Reading a minibinder interface on an S-layer homology domain

The surface this binder covers is a patch of helices, loops and a short strand, where nonpolar side chains lie among polar and charged ones. It belongs to an S-layer homology domain-containing protein from Lysinibacillus sphaericus.

Target: MASAAGFSDVAGNDHEVAINALADAGIINGYADGSFKPNQTINRGQVVKLLGRYLEAQGQEIPADWNSKQRFNDLPVTAEEELVKYAALAKDAGVFNGSNGNLNASQTMQRQQMAVVLVRAIKE

Starting binder, 83 residues: MSKEEKLLNEFMDDVIDAYIESDNKGDKKLFIDKVKSIYEKYKKELGSRDLAIRFLSIALNKLPLSKKYKKLLNELRDYIASQ

Modelled complex:
Amino acid sequence: MASAAGFSDVAGNDHEVAINALADAGIINGYADGSFKPNQTINRGQVVKLLGRYLEAQGQEIPADWNSKQRFNDLPVTAEEELVKYAALAKDAGVFNGSNGNLNASQTMQRQQMAVVLVRAIKE
Amino acid sequence: MSKEEKLLNEFMDDVIDAYIESDNKGDKKLFIDKVKSIYEKYKKELGSRDLAIRFLSIALNKLPLSKKYKKLLNELRDYIASQ
């Protein structure tokens, strides 16, 4: 199903199709001025929260052991609650497994690259 | 979730990480080196060369990498398969 909402700044971008698909699915949003800002930075922790919120909105449950089972070496269960919950959900769903056992929440990427991270959350 | 499906998901995360780092540095050789290492890791984990090559093909088809990196991954998968 094609989206009627086009972003002003993604035409010709290699990730345009993925960006539009994620927006249509409600995983990501643009800005009030109609832009996506594909070159703006975002960190992995923010991406994991987007992913987790979407999965929860689709009916997936936060794992019951989210606050007792540490899933990433660098994310103790006593860290920021929203991040710990959604990291657990995303990992158990298989759509965000980390790198060498680490979440690397502060590691940055461009918003256009987050489309590559998020694509597996779209049911197809 | 099956063990193979879990390994595929981890494989895809590893390829995504390789893409992001290499793309940020503008370093295509880094991407090639990292994907070769990923392939060898999962060939061992799966116990199957054919399954590891299939994982490369799945990543190529599902991950919306930039045109340049999608072409690199395709060429690398073909090279590995020809060995």
């Amino acid at each position: 199903m094609a989206s009627a909402a086009g972003f002003s700044d993604v035409a010709g971008n290699d990730h345009e199709v993925a960006i539009n698909a994620l927006a249509d699915a409600g995983i990501i949003n643009g800005y009030a001025d109609g832009s996506f800002k594909p070159n703006q930075t975002i960190n992995r922790g923010q991406v994991v929260k987007l992913l987790g919120r979407y999965l929860e909105a689709q009916g997936q449950e936060i794992p019951a052991d989210w606050n007792s089972k540490q899933r990433f070496n660098d994310l103790p269960v006593t860290a920021e609650e929203e991040l710990v919950k959604y990291a657990a959900l995303a990992k158990d769903a298989g759509v965000f497994n980390g790198s060498n056992g680490n979440l690397n929440a502060s590691q940055t990427m461009q918003r256009q690259q987050m489309a590559v991270v998020l694509v597996r959350a779209i049911k197809e | 979730m099956s063990k193979e499906e879990k390994l595929l998901n981890e494989f895809m995360d590893d390829v995504i990480d390789a893409y992001i780092e290499s793309d940020n540095k503008g370093d295509k050789k880094l991407f090639i080196d990292k994907v070769k290492s990923i392939y060898e890791k999962y060939k061992k984990e799966l116990g199957s060369r054919d399954l590891a090559i299939r994982f490369l093909s799945i990543a190529l088809n599902k991950l919306p990498l930039s045109k340049k990196y999608k072409k690199l991954l395709n060429e690398l998968r073909d090279y590995i398969a020809s060995q």

All structures and binding effects here are computed, not measured. Each trial changes the incumbent, the best binder so far, which stays in place unless a variant beats it.

Problem 1. Sort methionine in place of Glu10, with leucine in place of Met12, into a predicted bin: stronger, weaker or unchanged binding.

Solution. Unchanged. Both first-helix positions keep their packing, 10 on target Asn97 and 12 on target Arg120, which suggests some freedom of side chain here. Neither change is kept.

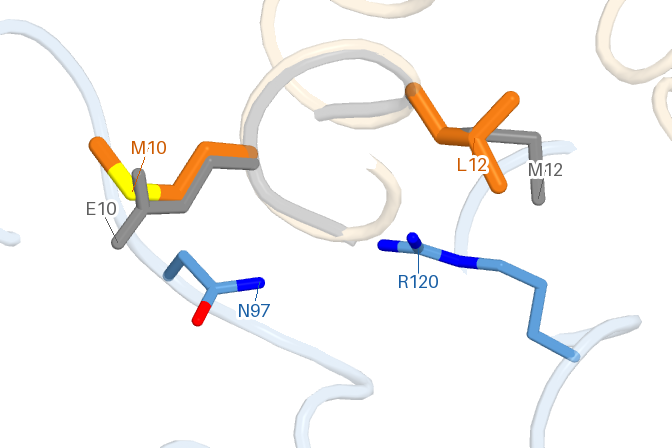
Methionine at 10 and leucine at 12 near target Asn97 and Arg120, with old side chains gray, new ones orange and target residues blue. Here and below, any dashes link polar atoms that lie close in one sampled model; a bond that most other predictions lack is treated as absent in the text.

Problem 2. True or false: glutamate in place of Ile20 changes predicted binding very little.

Solution. False; it deteriorates sharply. Ile20, in the first helix, packs against target Met109 and Gln113, whereas the variant cannot be placed reliably. Burying a charge there is probably costly.

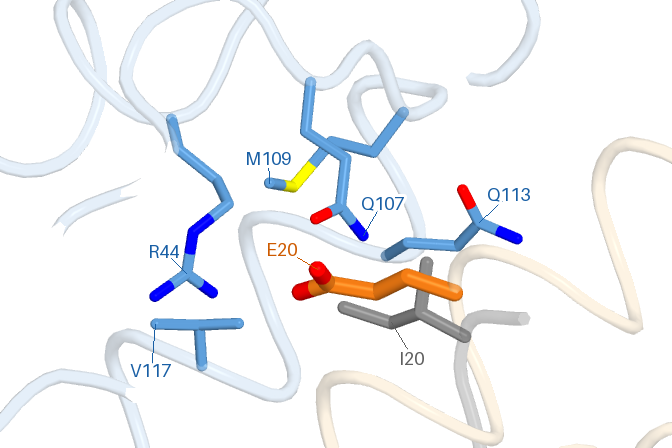
Glutamate at 20 near target Met109, Gln113 and Val117.

Problem 3. Are lysine in place of Asn24 and glutamate in place of Lys67 tolerated?

Solution. No, predicted affinity falls. Position 24 swaps a hydrogen bond with target Gln113 for one with the backbone of target Thr108. Position 67, in the fourth helix, loses its hold on target Asp14, perhaps through repulsion, though either change could be responsible.

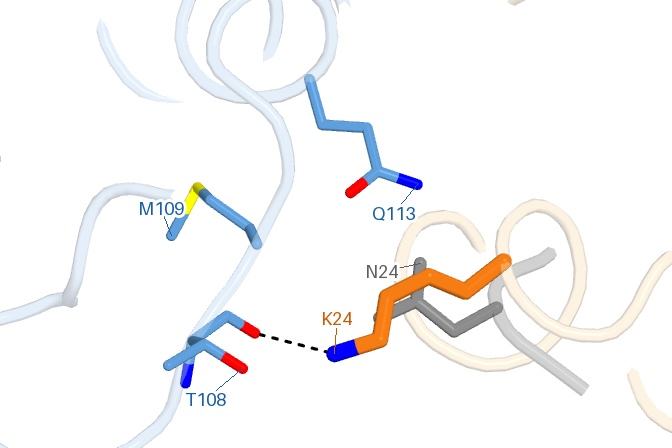
Lysine at 24 near target Thr108, Met109 and Gln113.

Problem 4. Stronger, weaker or unchanged: what is predicted for tryptophan in place of Asn9?

Solution. Unchanged. This first-helix residue trades hydrogen bonds with target Gly94 and Arg120 for packing on target Val95 and Arg120. The exchange seems roughly even, and Asn9 stays.

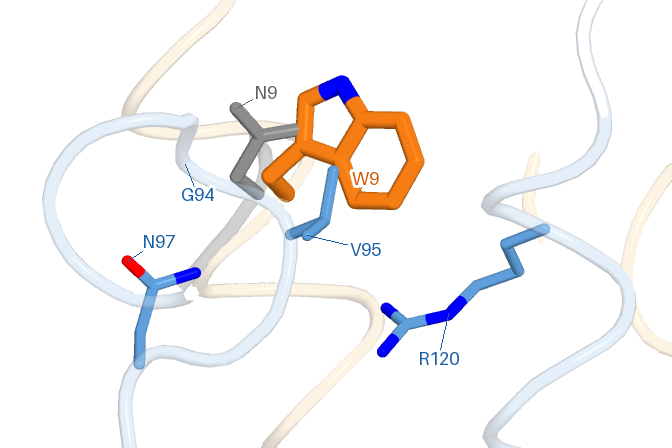
Tryptophan at 9 near target Gly94, Val95 and Arg120.

Problem 5. True or false: leucine in place of Met12, with alanine in place of Ile16, hardly alters predicted binding.

Solution. False; it deteriorates. Leu12 still meets target Arg120. Ile16, in the first helix, rests on target Val116 and Val117, but alanine only grazes Val116, making lost nonpolar bulk the likelier cause.

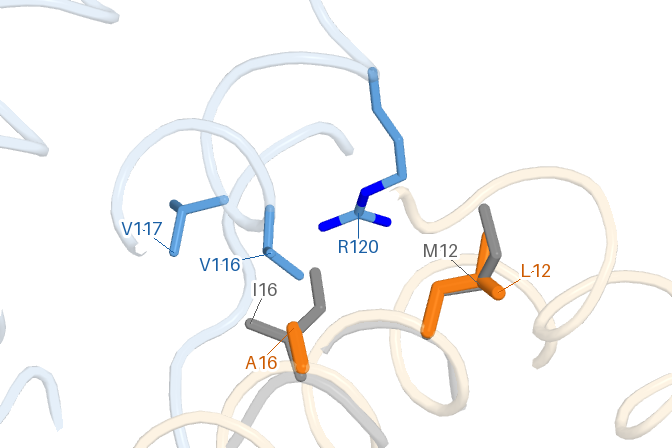
Alanine at 16 and leucine at 12 near target Val116, Val117 and Arg120.

Problem 6. Does affinity survive lysine in place of Ile16 and glutamate in place of Asp17?

Solution. No, the predicted loss is large, and no dependable pose emerges. Lysine would bring charge to the target's valines, while the longer glutamate might disturb the salt bridge from binder Asp17 to target Arg44. Their effects cannot be separated.

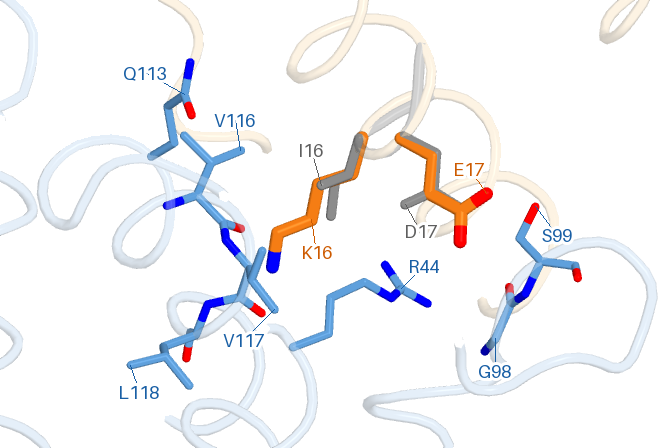
Lysine at 16 and glutamate at 17, overlaid on the incumbent's pose, near target Arg44, Val116 and Val117.

Problem 7. Sort aspartate in place of Pro64: stronger, weaker or unchanged predicted binding?

Solution. Much stronger. This loop residue gives up packing on target Val116 and Val119, keeps its backbone hydrogen bond to target His15, and adds a side-chain bond to it. That polar pairing may outweigh the lost packing and the hydrogen bonds shed by binder Asn9 and Asp13. The variant becomes the incumbent.

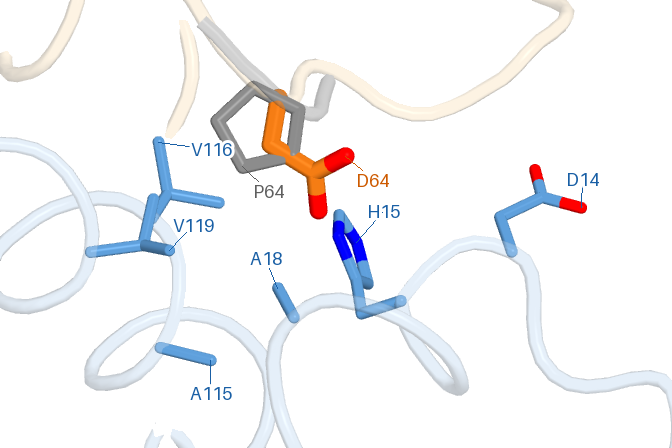
Aspartate at 64 near target His15, Ala18, Val116 and Val119.

Problem 8. True or false: leucine in place of Met12, with isoleucine in place of Leu51, leaves predicted binding much the same.

Solution. False; it improves. Leu12 only brushes target Arg120, and position 51, in the third helix, has no lasting target contact before or after. The gain may be indirect: binder Asn9 regains its backbone bond to Arg120, binder Leu63 packs against that arginine, and binder Lys62 bonds to the backbone of target Lys123. Neither change earns credit alone, and both join the incumbent.

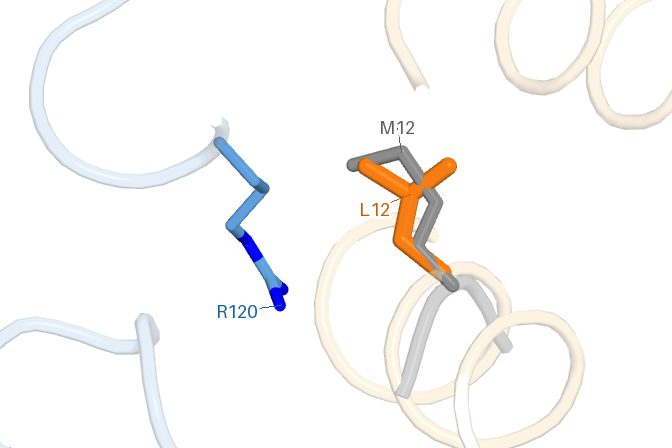
Leucine at 12 near target Arg120.

Problem 9. Are methionine in place of Ile20 and leucine in place of Ser66 tolerated?

Solution. No, predicted affinity drops steeply, with no trustworthy pose. Flexible methionine may fit poorly against target Met109 and Gln113, or leucine may crowd target Asp14, where the small loop serine rests.

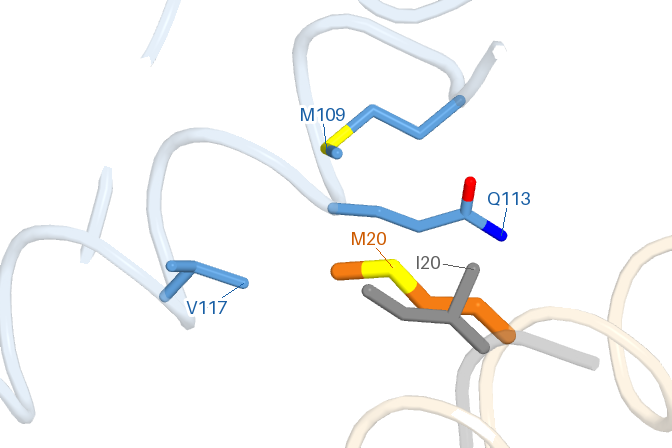
Methionine at 20 near target Met109, Gln113 and Val117.

Problem 10. Stronger, weaker or unchanged: where does the prediction put threonine in place of Asp64?

Solution. Weaker. Threonine retains the backbone bond to target His15 and, like aspartate, touches target Ala18, but the side-chain bond to His15 disappears. The contacts gained in trial 8 go too.

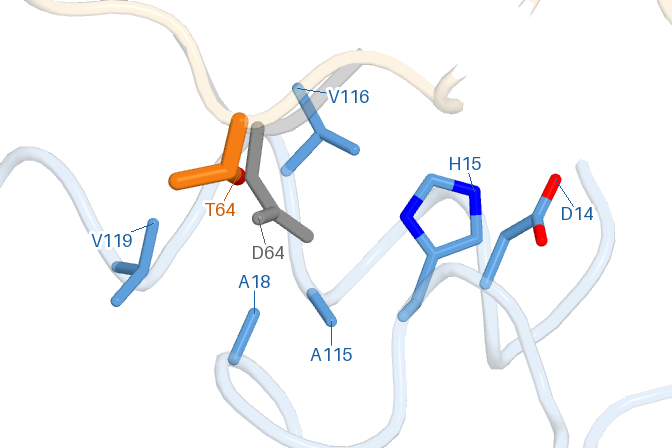
Threonine at 64 near target His15 and Ala18.

Problem 11. True or false: methionine in place of Asn24, with arginine in place of Lys67, makes little predicted difference.

Solution. False; modelled binding deteriorates. Methionine replaces the hydrogen bond to target Gln113 with packing on it and Met109. Arginine keeps the backbone bond to target Asp14 but not the packing. Either loss could matter.

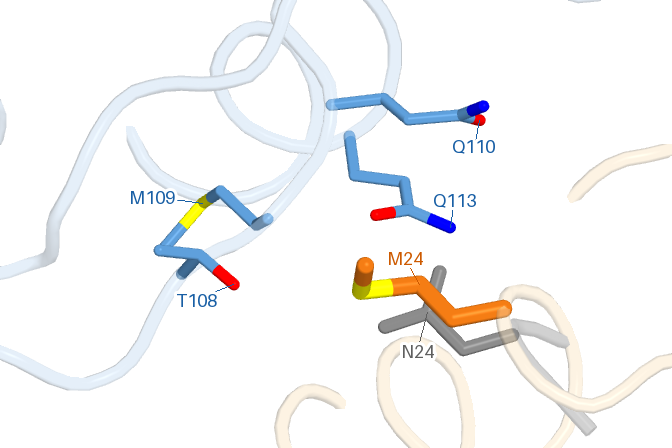
Methionine at 24 near target Met109 and Gln113.

Problem 12. Does affinity hold with aspartate in place of Tyr19 and valine in place of Asn24?

Solution. No, it is predicted to fall greatly, and the pose becomes uncertain. The original first-helix residues hydrogen-bond to target His15 and Gln113, respectively. Aspartate may be too short to substitute, and valine's side chain cannot form such bonds.

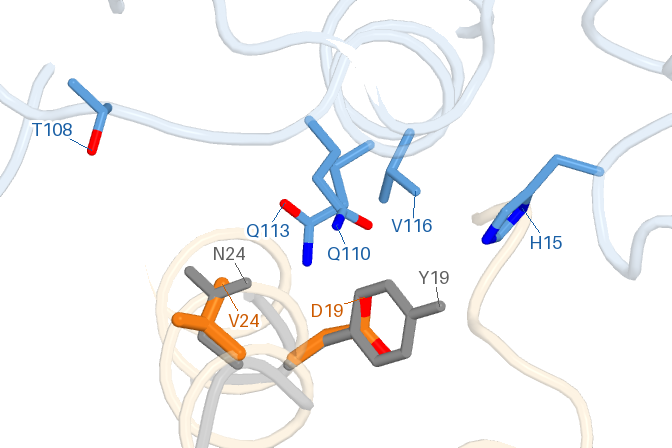
Aspartate at 19 and valine at 24 near target His15 and Gln113.

Problem 13. Sort asparagine in place of Asp64: stronger, weaker or unchanged predicted binding?

Solution. Weaker. Asparagine preserves the bonds to target His15 and the packing on target Ala18, although the gains of trial 8 vanish. With shape so similar, the negative charge appears to matter.

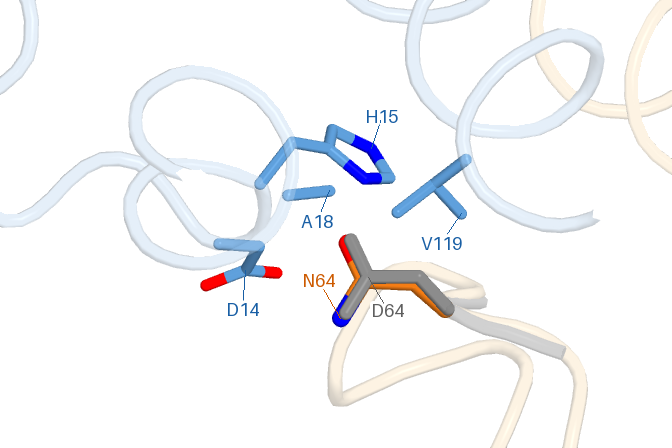
Asparagine at 64 near target His15 and Ala18.

Problem 14. True or false: arginine in place of Ile20 has little effect on predicted binding.

Solution. False; it deteriorates severely, leaving no credible pose. Isoleucine's site against target Met109 and Gln113 apparently suits a positive charge no better than a negative one.

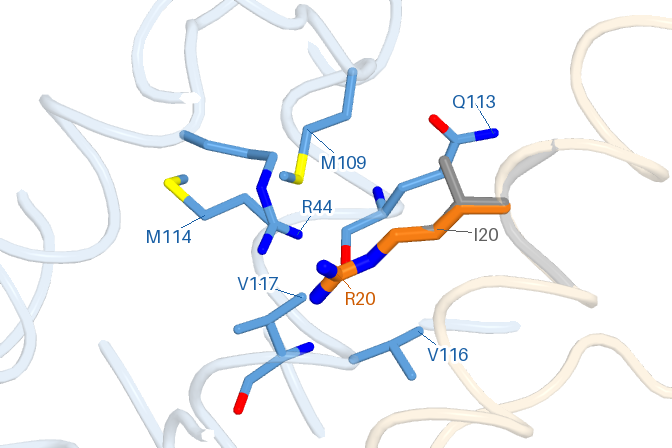
Arginine at 20, overlaid on the incumbent's pose, near target Arg44, Met109 and Gln113.

Problem 15. Is glutamine in place of Ile20 tolerated?

Solution. No, much predicted affinity is lost. Glutamine touches target Gln113 and bonds to its backbone, but leaves target Met109. Even an uncharged polar group seems a poor substitute for nonpolar packing.

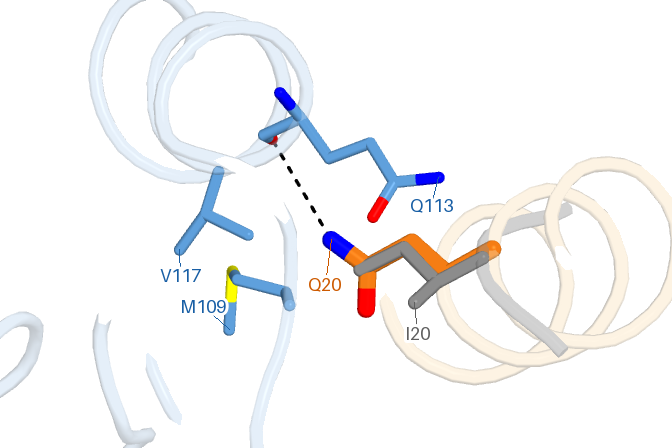
Glutamine at 20 near target Met109 and Gln113.

Problem 16. Stronger, weaker or unchanged: what is expected of leucine in place of Ile16?

Solution. Weaker. In the incumbent, Ile16 packs on target Val116 and Arg120; leucine holds only Arg120. The two are isomers, so the position of the branch probably counts.

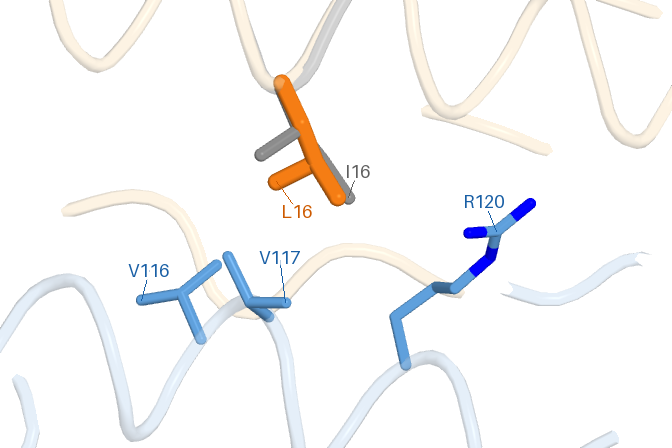
Leucine at 16 near target Val116, Val117 and Arg120.

Problem 17. True or false: histidine in place of Asp23, with aspartate in place of Lys62, scarcely shifts predicted binding.

Solution. False; it deteriorates greatly. Histidine maintains the first helix's hydrogen bond to target Gln113. Position 62, in the third helix, loses its bonds to target Lys123 and Glu124, making it the likelier, though unproven, cause.

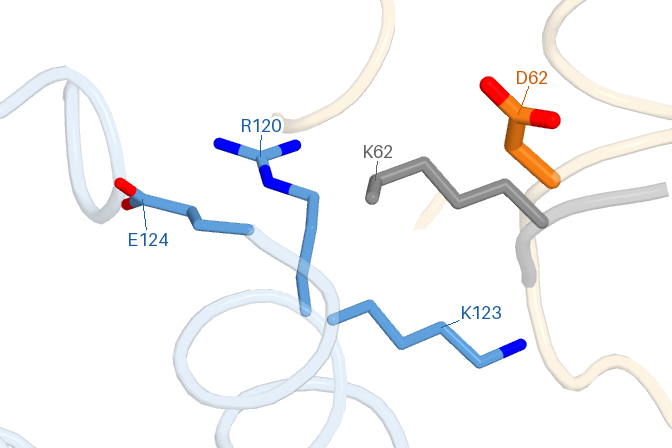
Aspartate at 62 near target Arg120, Lys123 and Glu124.

Problem 18. Are phenylalanine in place of Ile20 and tyrosine in place of Asp64 tolerated?

Solution. No, predicted affinity falls a long way. Phenylalanine shifts from target Met109 toward Val116 and Val117, while tyrosine packs on target Val17, Ala18 and Val119 but abandons His15. Binder Asp23 also loses its bond to target Gln113. The new packing apparently cannot compensate.

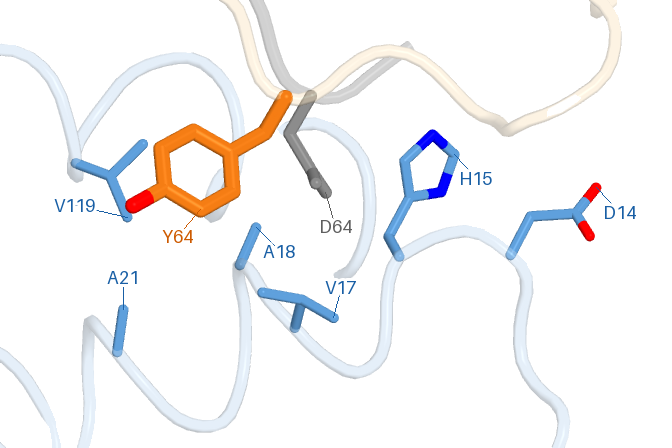
Tyrosine at 64 near target His15, Val17, Ala18 and Val119.

Problem 19. Sort phenylalanine in place of Leu65: stronger, weaker or unchanged predicted binding?

Solution. Much weaker. This loop leucine only skims target His15 and Val116, and phenylalanine skims just His15, so direct contacts explain little. The ring may distort the loop, since the gains of trial 8 disappear, including those at neighbouring Lys62 and Leu63.

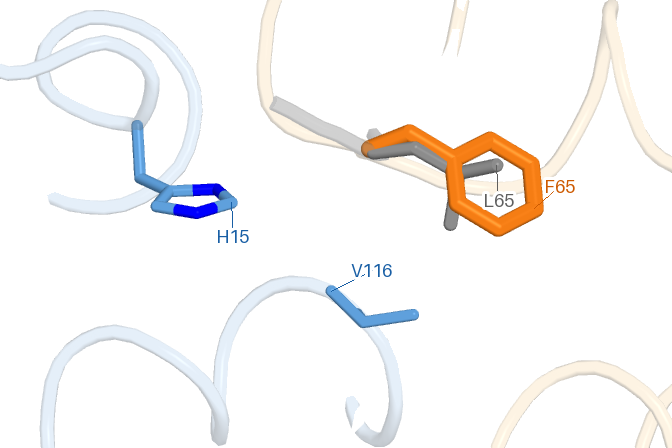
Phenylalanine at 65 near target His15 and Val116.

The best design overall is the incumbent from trial 8, carrying Leu12, Ile51 and Asp64. It is predicted to bind far better than the start, with a confidently modelled interface.

Final binder: MSKEEKLLNEFLDDVIDAYIESDNKGDKKLFIDKVKSIYEKYKKELGSRDIAIRFLSIALNKLDLSKKYKKLLNELRDYIASQ

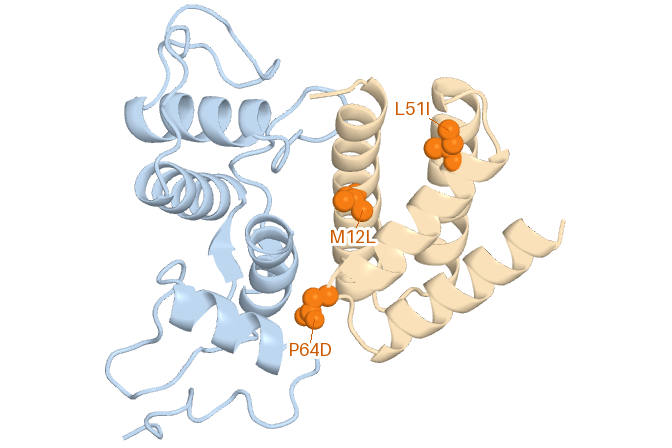
The final complex, with the target pale blue, the binder pale orange and the side chains that differ from the start as orange spheres.

For this target, the predictions favor branched nonpolar side chains at the centre of the binder's first helix: Ile16 against target Val116 and Arg120, and Ile20 against target Met109 and Gln113. Around them, binder Asp13 and Asp17 form salt bridges with target Arg120 and Arg44, Tyr19 bonds to target His15, and Asp23 and Asn24 bond to target Gln113, though none of these was tested alone.

Along the binder's loop and its flanks, the predictions favor a small, negatively charged residue at 64 facing target His15, leucine at 65, and, less certainly, lysines at 62 and 67 reaching target Lys123 and Asp14. Leu12 and Ile51 are supported as a pair, while positions 9 and 10 look permissive. The changes to avoid are charged or polar groups at 20, a smaller or differently branched side chain at 16, loss of the charge at 64, and an aromatic ring at 65.